Designing a minibinder for a GGDEF domain-containing protein

A surface that mixes greasy, polar and charged side chains poses a chemical problem: a binder must cover the greasy parts while leaving polar groups either a partner or access to water. Our target, a GGDEF domain-containing protein, presents such a surface to a 63-residue helical minibinder.

Target sequence: MKDLSEIAAQIFFVNNGEIDLLTGAIAQSRFDQIIKRDMQLSRRNQTQLVIISASLNLENYLETKNQIDLNQIKIEVESELIKTHFQLQNIFRQSDCICRISTTGFWIFLTGTDKSTGDQLLTRACDLLPSYLDLAISYQNDEDSQLDWYAQIDKLHFPK

Starting binder: MKTYKDVLEENKDFLTEEQMEFFAKVIEKMKKEAKKLSLFSEERFQRRMSAFLSTIIRIMKKL

In silico complex, binder last:
């Protein structure tokens, strides 16, 4: 019988450099390239860069289950992540980039979006997505490097 | 910054040696893959892993 430690470590999180093989979301290496290019363009065009963080809260998700069946948890979580990626695709535009950034989560890079539109999209996502998805938004500061900005988003995505 | 090894040590009275070795092996394998990214940061990696591991252990204690 598998225990939870084995199950959590075995949640499928593998990519080919372009896409996540579980969900079809963009892999981090491709996402990094897109952000790098757009950060250079944003300085020229004086445009806002926005990332929404979406994280499956495992504790809250598992609380929706009346019985924790350890043999099924991996399959259920993986199915939920696949479902989540499809839900994100339906909420955000095809021009927005959805990256599988972590075992249980995604970052969505919103192209051509100002702060007001970003806030409205976050509100809409909160209304449409299950409550066990933790959602947050981050606006790039001109003074921050890509790594500095990512570190700020990590604090939203991986809270203590 | 708290590391994943700090999290393991904090929970050594709850975790078996086998569980501790398993977590360390998996996380170090993830680290090898993460280092292939141009934007790798040890600090970011440790934040991600310590948070993930803490969450898993907290769930295990509720079961």
């Amino acid at each position: 019988m598998k225990d939870l430690s084995e199950i959590a470590a075995q949640i499928f999180f593998v990519n080919n450099g372009e896409i996540d093989l579980l969900t079809g979301a963009i892999a981090q290496s491709r996402f990094d390239q897109i952000i790098k290019r757009d950060m250079q363009l944003s300085r020229r065009n004086q445009t806002q860069l926005v990332i929404i963080s979406a994280s499956l809260n495992l504790e809250n998700y598992l609380e929706t289950k009346n019985q924790i069946d350890l043999n099924q948890i991996k399959i259920e979580v993986e199915s939920e992540l696949i479902k989540t990626h499809f839900q994100l695709q339906n909420i955000f535009r095809q021009s927005d980039c959805i990256c599988r950034i972590s075992t249980t989560g995604f970052w969505i890079f919103l192209t051509g979006t100002d702060k007001s539109t970003g806030d409205q999209l976050l509100t809409r996502a909160c209304d449409l997505l299950p409550s066990y998805l933790d959602l947050a938004i981050s606006y790039q500061n001109d003074e921050d490097s890509q790594l500095d900005w990512y570190a700020q988003i990590d604090k939203l995505h991986f809270p203590k | 910054m708290k590391t994943y090894k700090d999290v393991l040590e904090e929970n050594k009275d709850f975790l078996t040696e086998e569980q501790m070795e398993f977590f360390a092996k998996v996380i170090e394998k993830m680290k090898k893959e993460a280092k292939k990214l141009s934007l790798f940061s040890e600090e970011r990696f440790q934040r991600r892993m310590s948070a993930f591991l803490s969450t898993i252990i907290r769930i295990m204690k509720k079961l």

All structures and binding changes here come from computation, not measurement. Every swap is made in the binder, and each variant is compared with its parent, the best design so far.

1. Binder helix 3 rests R48 on target F158 and F52 on target T103. Should R48H with F52H be considered a gain-of-binding variant? No, it is predicted to lose binding, and the parent stays. No reliable bound structure emerges, so contacts cannot explain the loss or single out either histidine.

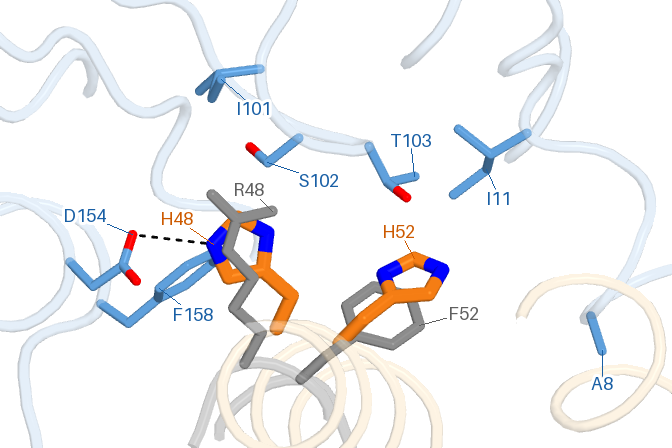
R48H and F52H near target T103 and F158, with old side chains gray, new ones orange and target residues blue. Here and below, any dashes link polar atoms that lie close in one sampled model; the description keeps to bonds found in a majority of the models.

2. Binder R44, in helix 3, lies against target Y150 and A151 and forms a salt bridge with D154. If the parent acquires R44L, which way does binding move? Probably nowhere: the prediction stays about flat, and the swap is dropped. Leucine keeps the packing without the salt bridge, suggesting that arginine's hydrocarbon stem does much of the work.

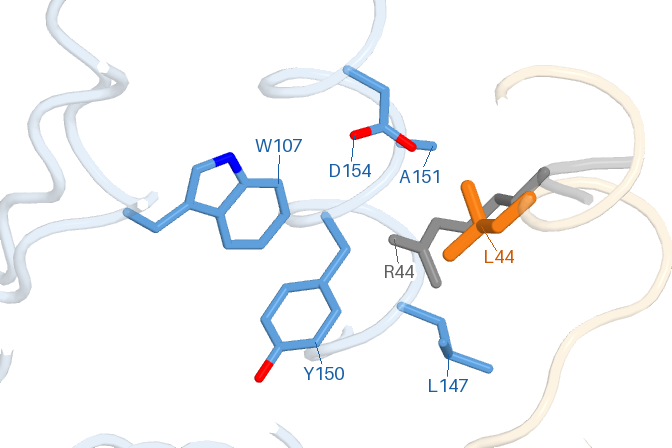
R44L beside target Y150, A151 and D154.

3. Binder S41, in a loop, touches target L147, while I56 in helix 3 touches target A8. Do S41D and I56M compromise recognition? Yes, predicted recognition suffers, and neither is kept. The binder's placement becomes uncertain, leaving open whether the new charge or the longer side chain is responsible.

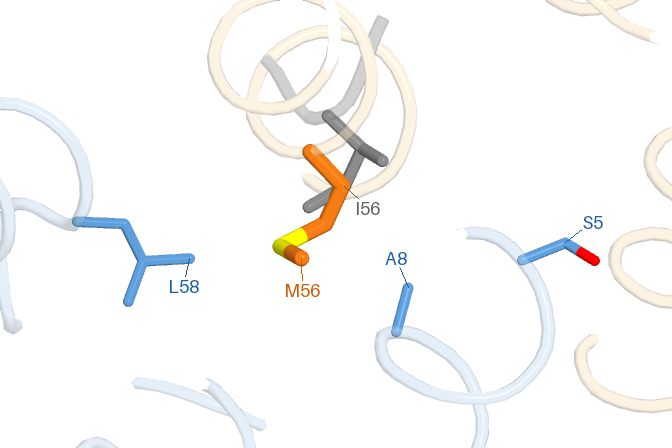
I56M near target S5, A8 and L58.

4. Binder F52 meets target T103, and the terminal L63 meets target I68. What happens to affinity with F52L and L63Q? Predicted affinity falls, so the parent stands. Both swaps remove nonpolar surface, but there is no dependable complex to connect that to the loss.

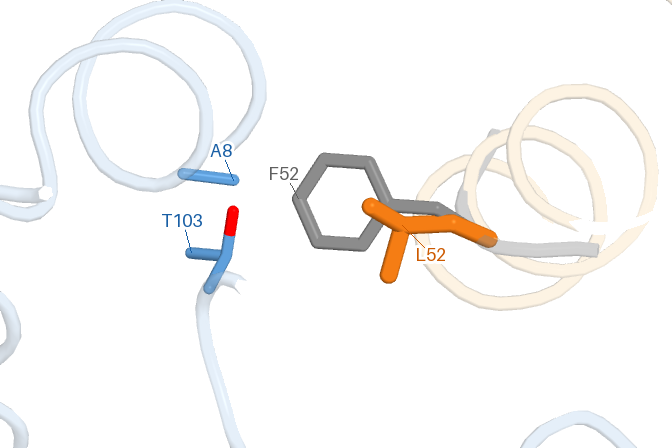
F52L, overlaid on the parent's pose, near target A8 and T103.

5. Binder loop residue L37 covers target Q28 and S29; R47 in helix 3 leans on target K155, near the like charge of K160. Do L37I and R47A give the target a stronger partner? No, a weaker one is predicted, and both are discarded. Removing a possible repulsion is not enough in this pair, and the modelled placement is too uncertain to say why.

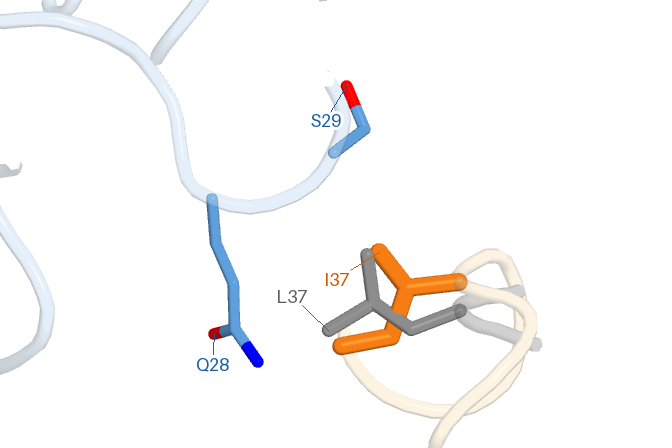
L37I beside target Q28 and S29.

6. Binder loop residue L39 sits against target D32, Q146 and Y150. Does L39T count as a gain-of-binding variant? Yes, it gains predicted binding and becomes the parent. Threonine hydrogen-bonds to target Q28 and D32 while touching L147 and Y150. Its hydroxyl probably satisfies polar groups that leucine can only cover.

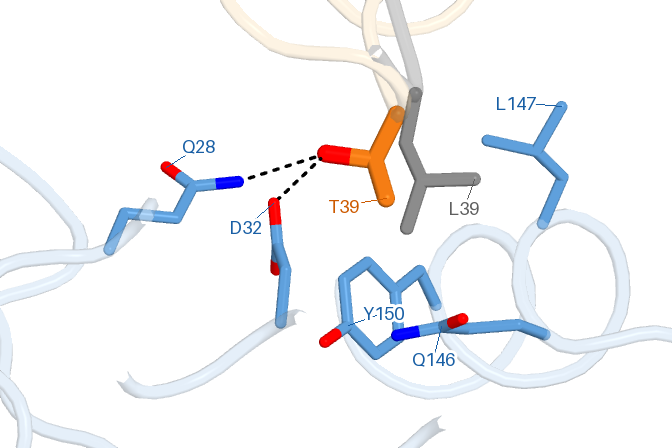
L39T among target Q28, D32, L147 and Y150.

7. Binder loop residue S38 has no lasting target contact, and T55 in helix 3 touches target E59. Which way would binding move with S38L and T55K? Downward, the prediction says, so the parent remains. Lysine near glutamate looks attractive on paper, but no trustworthy complex shows what either new residue does.

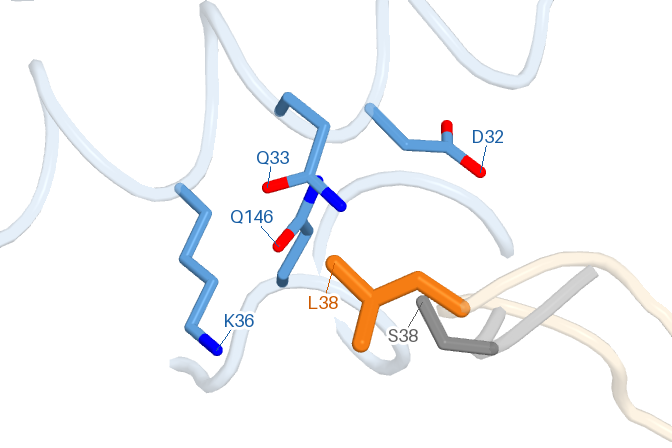
S38L near target D32, Q33 and K36.

8. Neither binder E33, in helix 2, nor S38 steadily touches the target. Does pairing E33N with S38L compromise recognition? No, predicted recognition improves, and both carry forward. L38 lies against target D32 and K36, while binder N33 finds no steady partner. Binder R48 loses its bonds to target I101 and D154. The added packing may explain the gain, which would implicate T55K in the previous variant, but no swap is isolated.

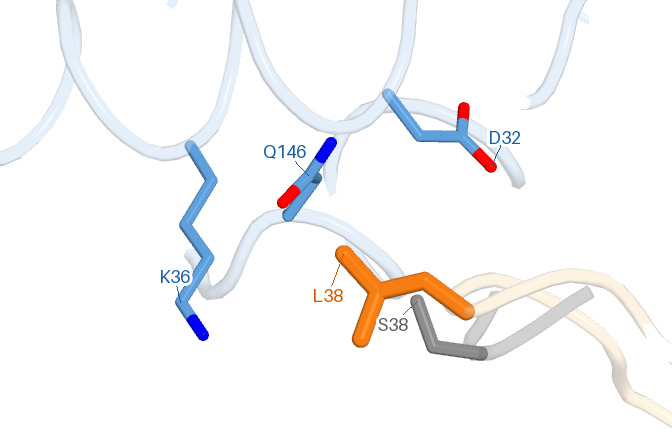
S38L beside target D32, K36 and Q146.

9. In this parent, binder F52 only grazes target A8, and binder I56 rests on it. What happens to affinity with F52E and I56L? Predicted affinity rises sharply, giving a new parent. E52 hydrogen-bonds to the backbone and side chain of target T103, and L56 reaches target A8 and F12. Binder V26, I27 and M30 also close around target F13. A polar anchor and better nonpolar fit plausibly cooperate, so the credit belongs to the pair.

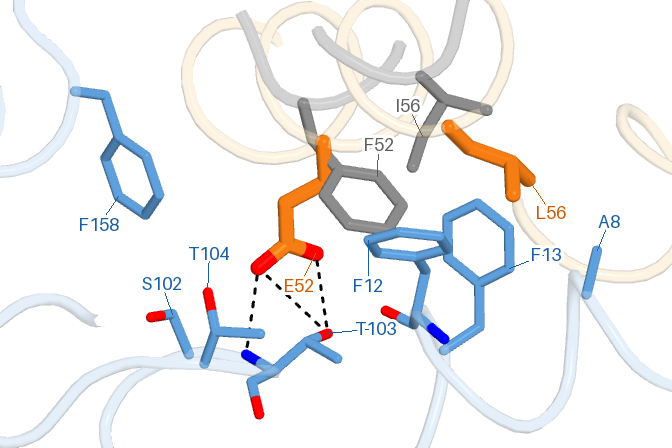
F52E and I56L among target A8, F12, F13 and T103.

10. Binder I27, in helix 2, now presses on target F13. Does I27L make a stronger partner? No, a weaker one is expected, and isoleucine stays. Leucine still touches that ring, but binder T55 loses target F12, and binder R48 shifts from target S102 to I101. Moving the side chain's branch may disturb the wider fit.

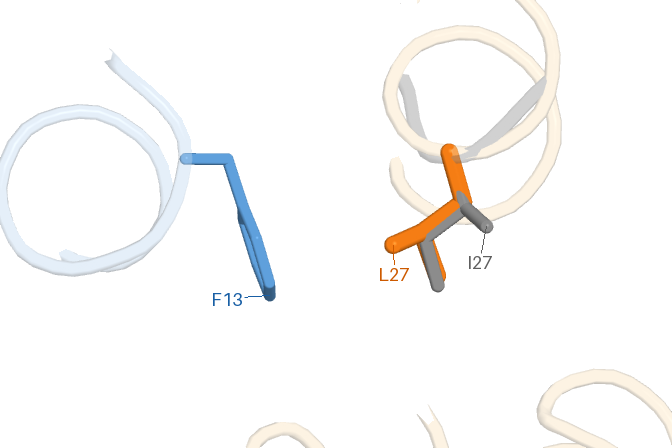
I27L beside target F13.

11. Binder loop residue F40 just brushes target L147. Should F40M be considered a gain-of-binding variant? No, it loses a great deal of predicted binding and is rejected. Methionine skims target Q28 and L147, while binder L38 lets go of target D32 and K36. The ring may brace the loop, helping its neighbors reach the target.

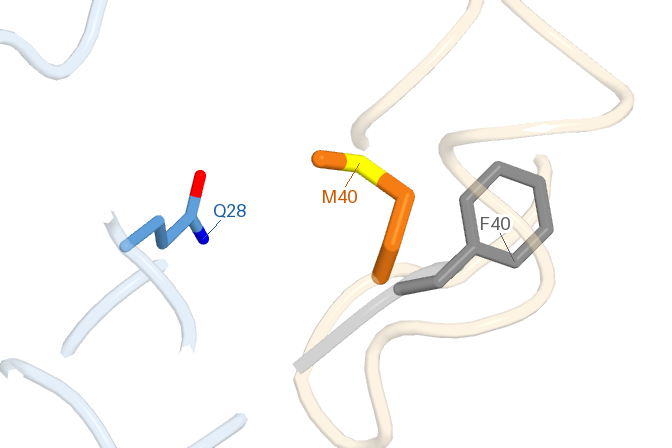
F40M near target Q28.

12. Binder F22, in helix 2, covers target S5, E6 and A9, while E52 bonds to target T103. Where would binding go with F22Y and E52D? Steeply downward in the prediction, so neither is kept. Tyrosine preserves the ring's contacts, but aspartate loses the hydrogen bonds. Its shorter reach is the likelier cause, although the swaps are not separated.

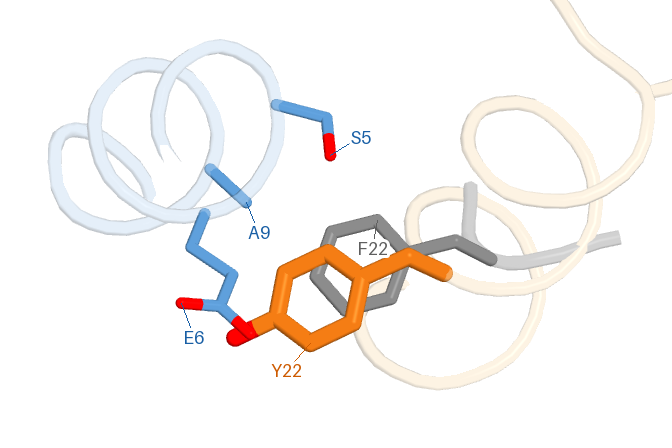
F22Y beside target S5, E6 and A9.

13. Binder E52 holds target T103 by both backbone and side chain. Does E52Y compromise recognition? Yes, modelled recognition worsens, and glutamate stays. Tyrosine merely leans on target T103 and bonds instead to the backbone of target A8, while binder V26, I27 and M30 leave target F13. The bulky ring seems to trade a useful anchor for a poorer fit.

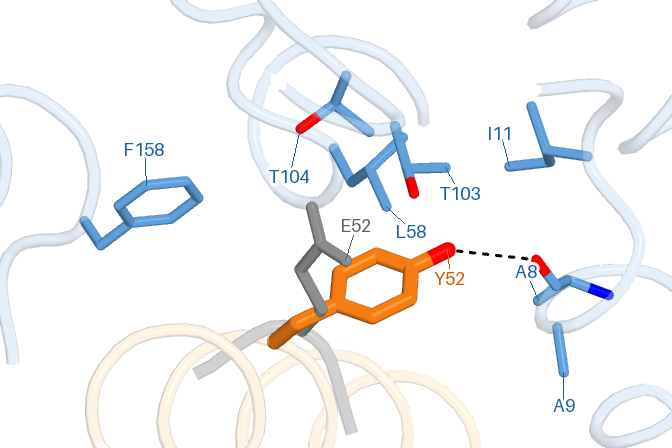
E52Y near target A8, T103 and T104.

14. Binder F23, in helix 2, contacts target S5 and F13. What happens to affinity with F23Y? Computed affinity falls, and the parent is retained. Tyrosine hydrogen-bonds to target S5, but the binder shifts, and its residues 23, 26 and 27 lose target F13. The new bond apparently cannot repay the lost packing.

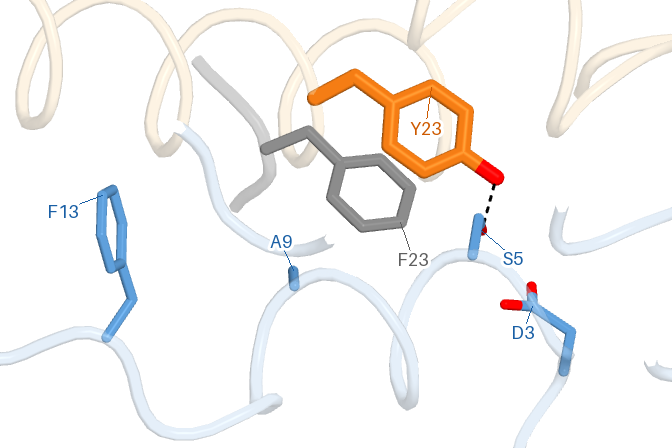
F23Y among target S5, A9 and F13.

15. Binder T39 hydrogen-bonds to target Q28 and D32. Does the reversal T39L offer a stronger partner? No, a weaker one is predicted, so threonine stays. Leucine touches target Q146 and Y150 but cannot make those bonds; the binder shifts, and its V26 and I27 leave target F13. The hydroxyl may help position the whole binder.

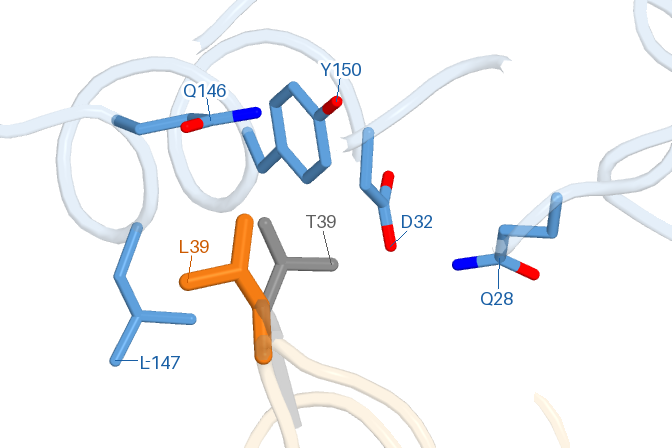
T39L among target Q28, D32, Q146 and Y150.

16. Binder L37 meets target Q28 and S29, and R48 lies along target S102 and F158. Is L37M with R48M a gain-of-binding variant? No, predicted binding drops heavily, and both are discarded. The methionines keep only target S29 and F158, respectively, and binder R44 loses target A151. Thinner packing or the lost charge could contribute, and neither swap can be blamed alone.

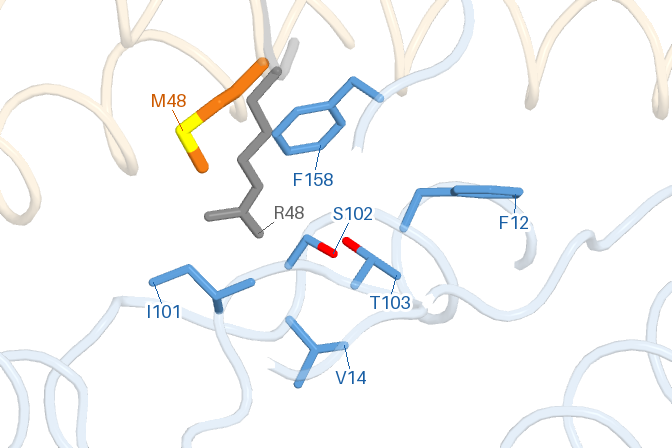
R48M near target I101, S102 and F158.

17. Binder A51, in helix 3, touches target F158, while E52 bonds to target T103. If the parent acquires A51W and E52T, which way does binding move? Downward, by prediction, leaving the parent in place. Tryptophan covers target F158 and P159 and bonds to the latter's backbone, but threonine scarcely reaches target T103. Losing the glutamate anchor may outweigh the new contacts.

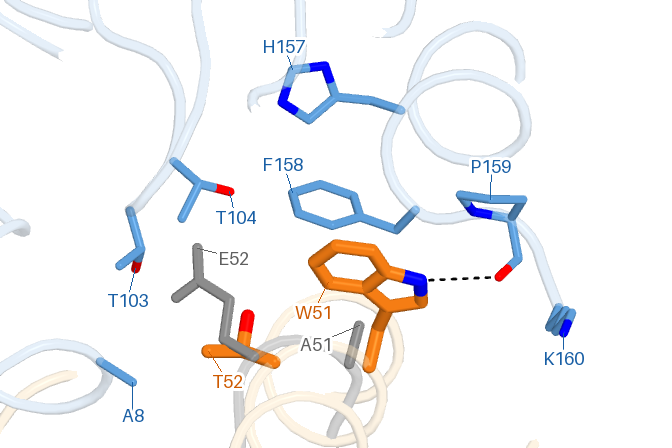
A51W and E52T near target T103, F158 and P159.

18. Binder F23 rests on target S5 and F13, and L56 on target A8 and F12. Do F23Y and L56T compromise recognition? Yes, predicted recognition suffers badly, and neither is kept. Y23 moves to target A9, T56 has no lasting contact, and binder V26 and I27 lose target F13. F23Y is already unfavorable alone, and a smaller, polar residue at 56 probably deepens the loss.

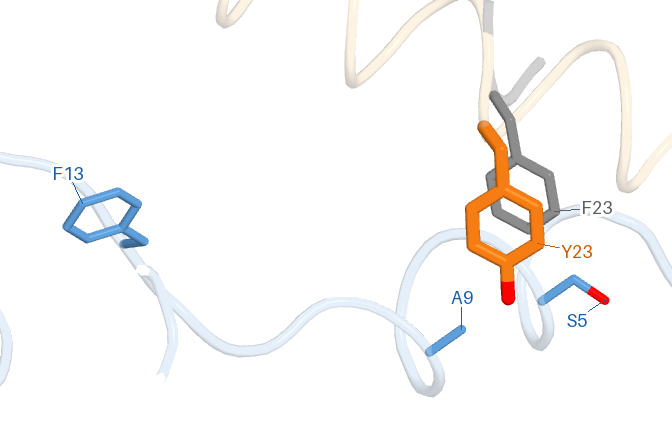
F23Y near target S5, A9 and F13.

The best design overall is variant 9, carrying E33N, S38L, L39T, F52E and I56L. It is predicted to bind far better than the start, with a confidently modelled interface.

Final binder: MKTYKDVLEENKDFLTEEQMEFFAKVIEKMKKNAKKLLTFSEERFQRRMSAELSTLIRIMKKL

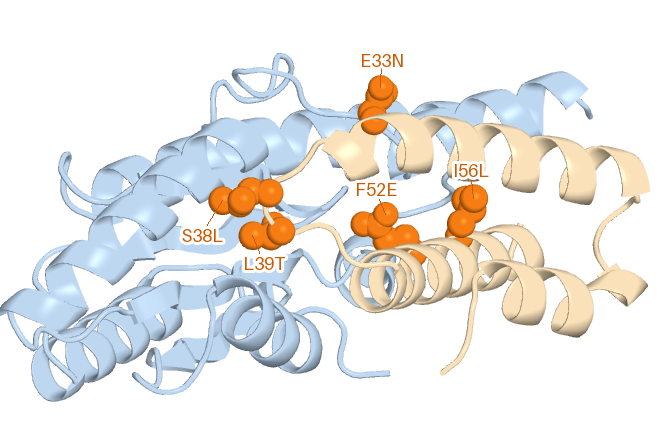
The final complex, with the target pale blue, the binder pale orange and side chains that differ from the start as orange spheres.

What does this target want? The predictions favor nonpolar cover for its early helix and adjoining loop: binder F23, V26, I27, M30 and M49 around target F13, with binder L56 on target A8 and F12. They also favor well-placed polar anchors: threonine at binder 39 for target Q28 and D32, and the full reach of glutamate at binder 52 for target T103.

Around these, the favored binder keeps leucines at 37 and 38, an aromatic ring at 40 and arginine at 48, although the evidence for 37, 38 and 48 comes from paired swaps. Binder position 44 accepts arginine or leucine against target Y150 and A151. The predictions discourage a hydroxyl on the binder's ring at 23, altered branching at 27, methionine at 40, shorter or aromatic residues at 52, and a small polar residue at 56. Be wary of any new hydrogen bond that costs the packing around target F13.